Substitutions in a minibinder for a deazaflavin-dependent oxidoreductase

The target is a nitroreductase family deazaflavin-dependent oxidoreductase from Fodinicola feengrottensis, possibly a single domain of it.

Target sequence: MTSARTTARSRVDPFKGAPLVLVHHVGAKSGKERIAPLAYDIDGDNVIIIASKGGTPENPAWFHNLVANPDTKIELGPDVIEVTAEPLTEGEERARLYQQMADKMPNFHEYQKNTDRLIPVVVLHRK

Starting binder: QFPYEFKNANEAIKLLKENLFMFVYGIKLDEKEKIHKEMLKNKFGAESDEEYDEFLKDVILNL

Structure prediction before any mutation:
Amino acid sequence: MTSARTTARSRVDPFKGAPLVLVHHVGAKSGKERIAPLAYDIDGDNVIIIASKGGTPENPAWFHNLVANPDTKIELGPDVIEVTAEPLTEGEERARLYQQMADKMPNFHEYQKNTDRLIPVVVLHRK
Amino acid sequence: QFPYEFKNANEAIKLLKENLFMFVYGIKLDEKEKIHKEMLKNKFGAESDEEYDEFLKDVILNL
């Protein structure tokens, strides 16, 4: 039995490089739990997600659900992480995190240009 | 750098259909197992292929 198949996973934290985060959110009216796979960024120990919805005029449903029920869990690769969602709807920190993510993922720069709404950033704080 | 650049929505849908299991579970699939799609549908609460396709379109809006 060789360990070579598993050591590549632990050499670098491959789950910090996972392409999407799975965000659990609860429907504000229905109470139904749903999961949104989202692009994300990392800022310190926090996971950053953006309520872009392609630059359309309205915030996505998952954003509203997280505002209503901010204590939830996320899945990042195999890890299940308890978080508290902090919405940033304006201000310098929102702008900083948005720019940081857009620098890595140019589509977010385009989404910002497509709408007059200030696209929220959500900081997911690990518990 | 994958998977954040694609030319159009059809390419993004194809990318997701081919890779979402790996994105979710962290395991690259080389096998022809139809159970993988059903696992994803169950994970995300889609009860039909049509609901699953609509879900994927929503995912793209956040990429």

Every structure and outcome here is computed, not measured.

1. Q: Is the binder mutant with F to M at position 55 predicted to improve on the baseline, the starting design? A: No, it is a step backward. M55, in the third helix, still rests against target P37, but the binder shifts, and its V24 and F44 lose target L22. A flexible chain may seat less firmly on proline than a flat aromatic ring does.

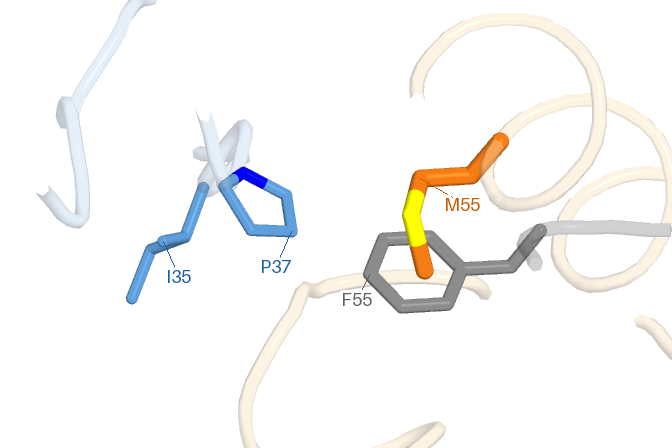
F to M at position 55 near target I35 and P37, with the old side chain gray, the new one orange and target residues blue. In every panel, a dashed line is a polar contact in that particular model; the description keeps to bonds found in a majority of the models.

2. Q: Would F to Y at position 55 make predicted binding weaker or stronger? A: Much weaker, most likely. The mutant has no reliable placement on the target, so its contacts cannot be compared. Tyrosine adds only a hydroxyl, which may be awkward to accommodate beside the nonpolar target P37.

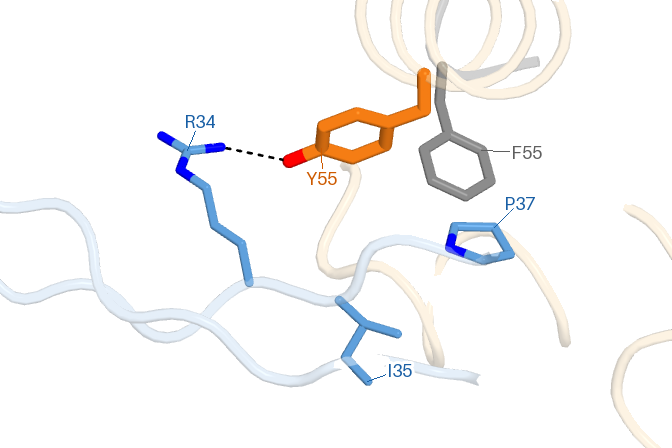
F to Y at position 55, with target R34, I35 and P37.

3. Q: Does N to H at position 62 improve or worsen predicted binding? A: It improves it greatly, and the mutant becomes the baseline. N62, at the end of the third helix, lies against target L38. H62 keeps that contact, reaches target K53 and W62, and hydrogen bonds to W62 and the K53 backbone. Binder L61 also gains backbone bonds to target S52 and K53. The imidazole probably suits this site by combining a flat face with polar nitrogens.

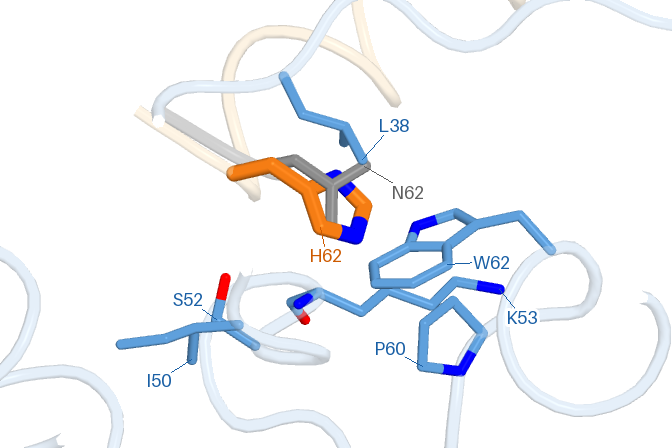
N to H at position 62, with target L38, S52, K53 and W62.

4. Q: Where does the mutant with L to Y at position 20 and L to R at position 63 land in the predictions? A: Far below the baseline. Beforehand, binder L20 in the first helix grazes target L20, and the terminal L63 sits against target A39. Afterward, no dependable complex emerges. Added bulk or charge could disturb these nonpolar spots, but neither substitution can be blamed individually.

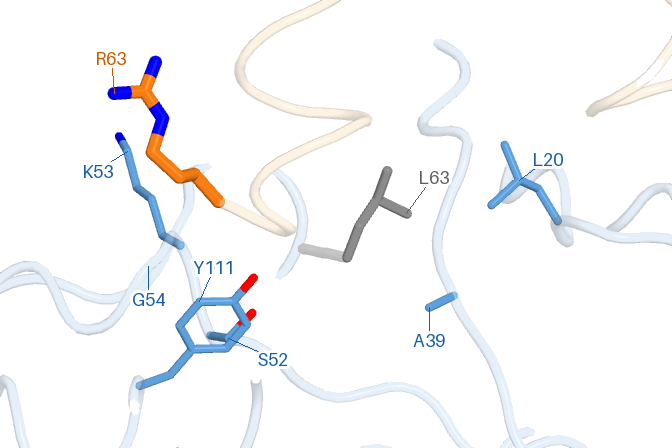
L to R at position 63, laid onto the earlier pose, with target L20, A39 and Y111.

5. Q: Is L to M at position 63 predicted to be an improvement? A: No, a step backward. The terminal side chain trades target A39 for target L20. Meanwhile, binder Q1, F2 and F23 lose their contacts with target M105, P19 and L20, respectively. In this pose, the new contact apparently fails to offset those losses.

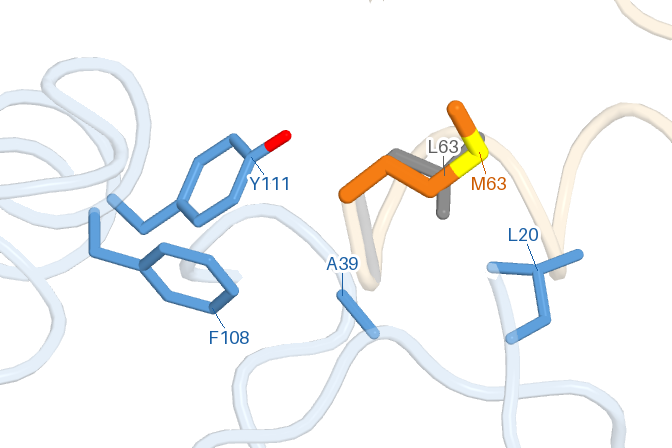
L to M at position 63, with target L20, A39, F108 and Y111.

6. Q: Would L to replace F, the substitution F to L at position 55, give weaker or stronger predicted binding? A: Much weaker. L55 still meets target P37, but the binder moves, its F2 loses target P19 and L20, and its F44 loses target L22. As with methionine, being hydrophobic seems insufficient, and the ring's shape probably matters.

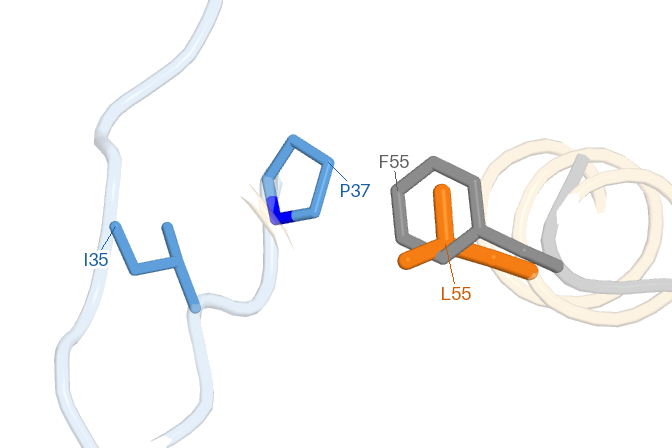
F to L at position 55, with target I35 and P37.

7. Q: Does D to S at position 58 help or harm predicted binding? A: Neither; it looks neutral, and the baseline stands. D58, in the third helix, only brushes target K53, and S58 has no lasting contact. Although aspartate and lysine are oppositely charged, this pairing seems to contribute little.

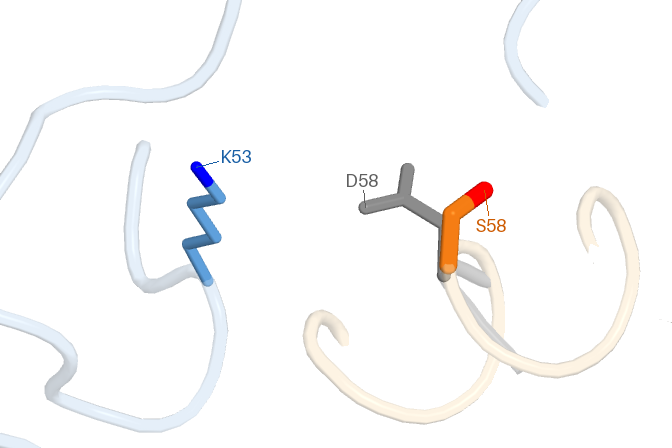
D to S at position 58, with target K53.

8. Q: Where is the mutant with L to K at position 20 predicted to land? A: Far below the baseline, with no trustworthy binding arrangement. Binder L20's faint contact with target L20 does not explain so large an effect. The leucine may support the binder's own fold, or the spot may tolerate charge poorly.

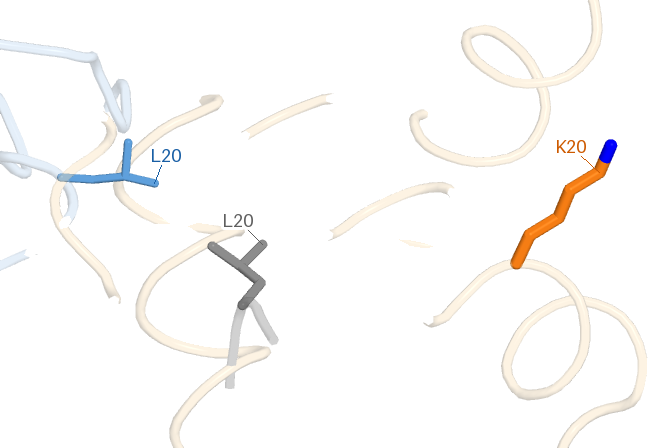
L to K at position 20, laid onto the earlier pose, with target L20.

9. Q: Are Y to N at position 25 and V to T at position 59 together predicted to beat the baseline? A: Yes, and both are carried forward. Y25, in the first helix, has no stable target contact, whereas N25 meets target R11 and V12, its amide bonding to the V12 backbone. T59, similar in shape to valine, stays on target P37. The binder also repositions: its Q1 and F2 give up contacts, its A9 gains target L22 and E75, and its N10 gains target G77. The credit cannot be divided between the substitutions.

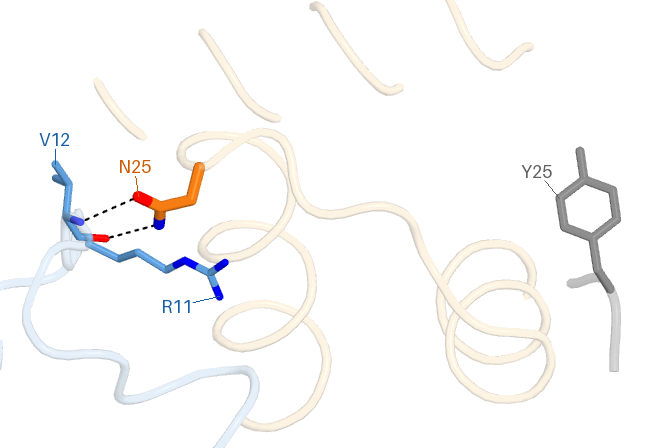
Y to N at position 25, with the old binder laid onto the new pose, beside target R11 and V12.

10. Q: Would D to S at position 30 weaken or strengthen predicted binding? A: Probably neither, so the baseline is unchanged. D30, in a loop, skims target R5, and S30 makes no persistent contact. This marginal pairing of charges also appears dispensable.

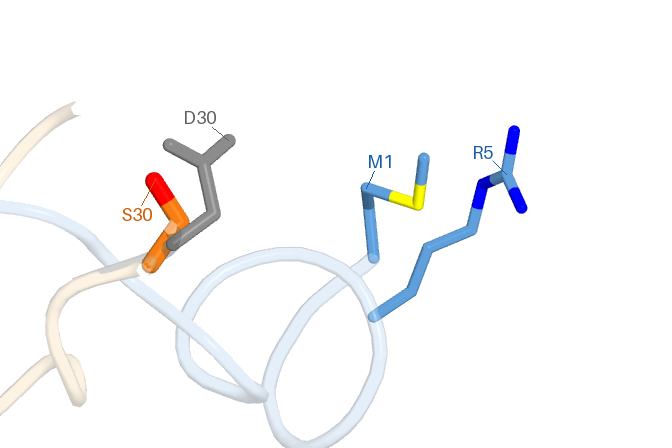
D to S at position 30, with target M1 and R5.

11. Q: Does L to V at position 63 improve or worsen predicted binding? A: It worsens it. In the current pose, L63 leans on target F15 while its backbone hydrogen bonds to target N107 and Y111. V63 keeps F15 but loses those bonds, and a new salt bridge from binder K17 to target D13 does not compensate. The shorter side chain may seat the terminus less well.

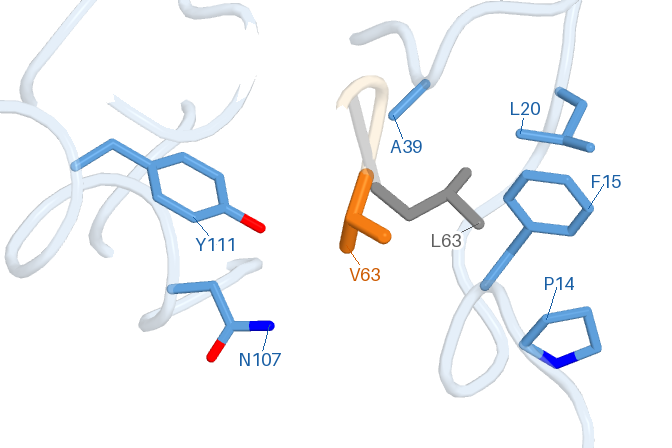
L to V at position 63, with target F15, N107 and Y111.

12. Q: Where do L to M at position 16 and K to R at position 17 leave the predicted standing? A: Below the baseline. In the first helix, M16 retains leucine's contact with target P37. K17 lies along target F15 and L20; R17 keeps L20, forms a salt bridge with target D13 and bonds to the target backbone at F15 and A18. However, binder L20 loses target P14 and binder F21 loses target D13. The polar gains may come at the expense of neighboring fit, though neither substitution is isolated.

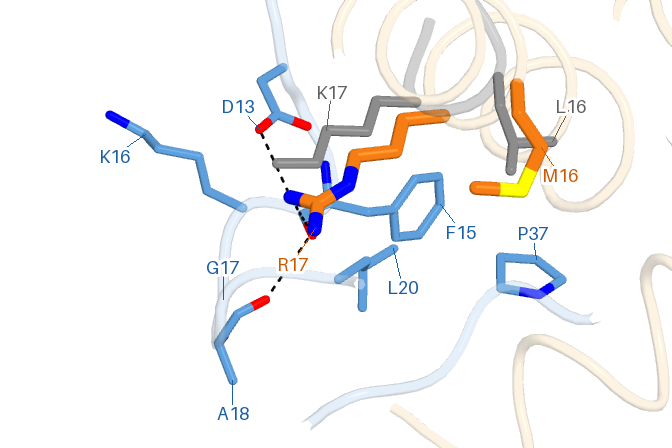
K to R at position 17 and L to M at position 16, with target D13, F15, A18, L20 and P37.

13. Q: Is K to M at position 17 predicted to be an improvement? A: No, it is roughly equal, and K17 stays. M17 touches the same target residues, F15 and L20. This suggests that lysine's long hydrocarbon stem matters more in this baseline than its charge.

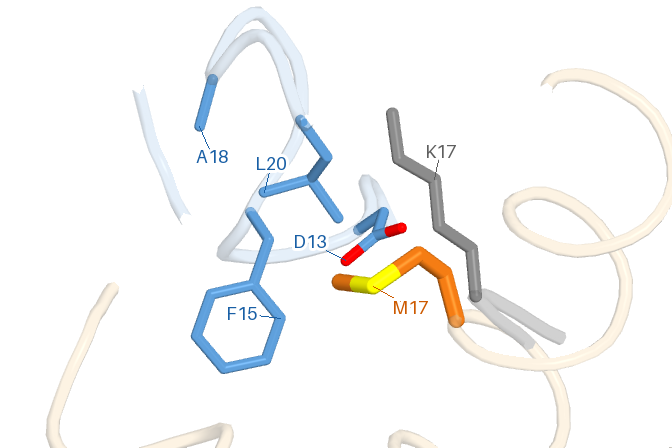
K to M at position 17, with target F15 and L20.

14. Q: Would the mutant with L to K at position 61 be expected to bind more weakly or more strongly? A: More weakly. L61, late in the third helix, nestles against target K53 and G54, with backbone bonds to target S52 and G54. K61 keeps the K53 contact and the G54 bond but loses the rest, and binder H62 loses its bond to the K53 backbone. A positive charge beside the target's lysine may unsettle this stretch.

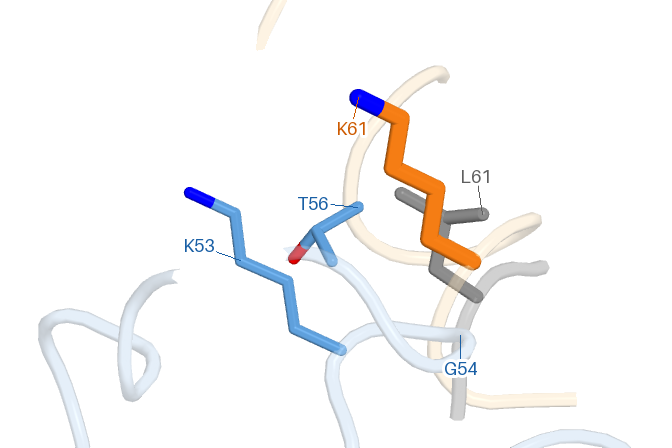
L to K at position 61, with target K53, G54 and T56.

15. Q: Do K to F at position 17 and F to Y at position 55 improve or worsen predicted binding? A: They worsen it. F17 keeps target L20 but leaves F15 for target R9, V12 and D13. Y55 gives up target P37 and hydrogen bonds to the target I35 backbone. Losing the ring's contact with proline is a plausible cost, consistent with mutant 2, but F17 could also contribute.

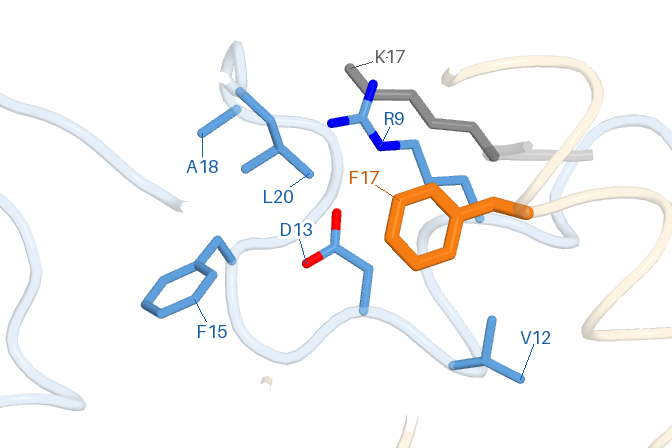
K to F at position 17, with target R9, V12, D13, F15 and L20.

16. Q: Where does the mutant with A to Y at position 9 and F to V at position 44 land in the predictions? A: Far below the baseline. Y9, in the first helix, keeps alanine's contacts with target L22 and E75, adds target G77 and bonds to the target L20 backbone. In the second helix, F44 spans target L22, I35 and P37, while V44 reaches only I35. Uncovering this hydrophobic patch is a likely cause, although the bulk of Y9 cannot be excluded.

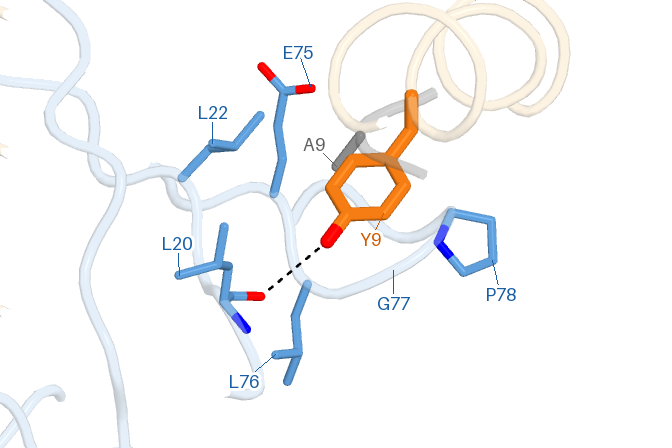
A to Y at position 9, with target L20, L22, E75 and G77.

17. Q: Are L to I at position 61 and L to T at position 63 predicted to improve on the baseline? A: No, they are a step backward. I61 still touches target K53 but loses G54 and the backbone bonds that leucine makes. T63 retains target F15 and the bonds to target N107 and Y111, and adds target P14. The losses point toward position 61, where branching near the backbone may hinder the fit, but the effects are not separated.

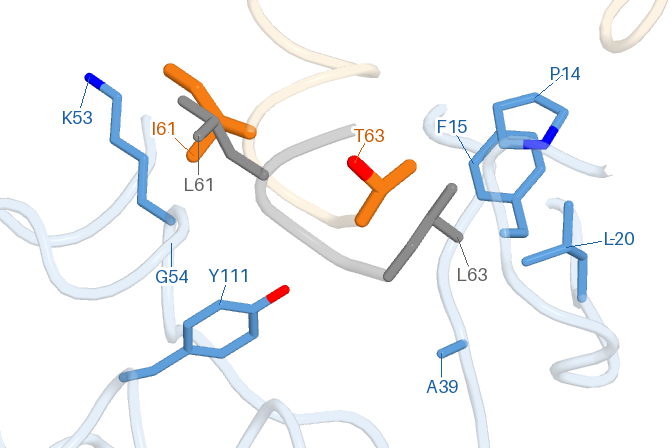
L to T at position 63 and L to I at position 61, with target P14, F15, K53, G54 and Y111.

18. Q: Would L to M at position 63 weaken or strengthen predicted binding on the present baseline? A: Strengthen it, most likely, and the substitution is kept. M63 holds target F15 and extends to target L20, keeping the bond to N107 but not Y111. Binder K17 gains bonds to the target backbone at F15 and K16, though binder N25 loses its bond to target V12. The same substitution scores worse in mutant 5, before the binder repositions. Methionine's reach seems to pay off when it can touch both F15 and L20.

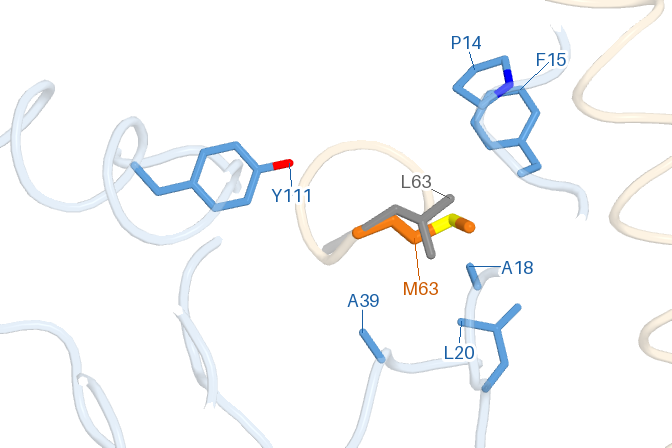
L to M at position 63, with target F15, L20, A39 and Y111.

The best design is mutant 18, combining Y to N at position 25, V to T at position 59, N to H at position 62 and L to M at position 63. It is predicted to bind far better than the start, with a confidently modelled interface.

Final binder: QFPYEFKNANEAIKLLKENLFMFVNGIKLDEKEKIHKEMLKNKFGAESDEEYDEFLKDTILHM

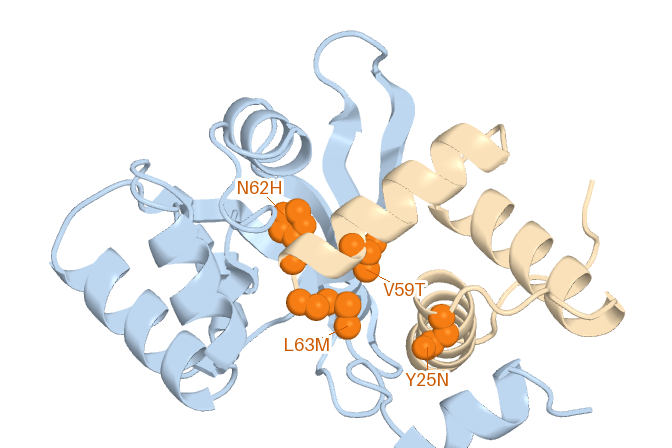
The final complex, with the target pale blue, the binder pale orange and side chains that differ from the start as orange spheres.

The predictions favor hydrophobic cover for target L22, I35 and P37. Binder F55 outperforms methionine, leucine and tyrosine, and F44, which spans the patch, appears worth preserving. At the binder's end, they favor L61 against target K53 and G54, and especially H62, which fits among target L38, K53 and W62 while forming hydrogen bonds. Position 63 prefers a long nonpolar side chain, with methionine best once it can reach target F15 and L20 together.

In the first helix, the predictions favor L20 and a long chain, charged or not, at position 17. N25 and T59 are supported only as a pair, and the aspartates at positions 30 and 58 look optional. The predictions argue against lysine at positions 20 and 61, short branched side chains near the terminus, and new polar contacts that come at the cost of an existing close fit.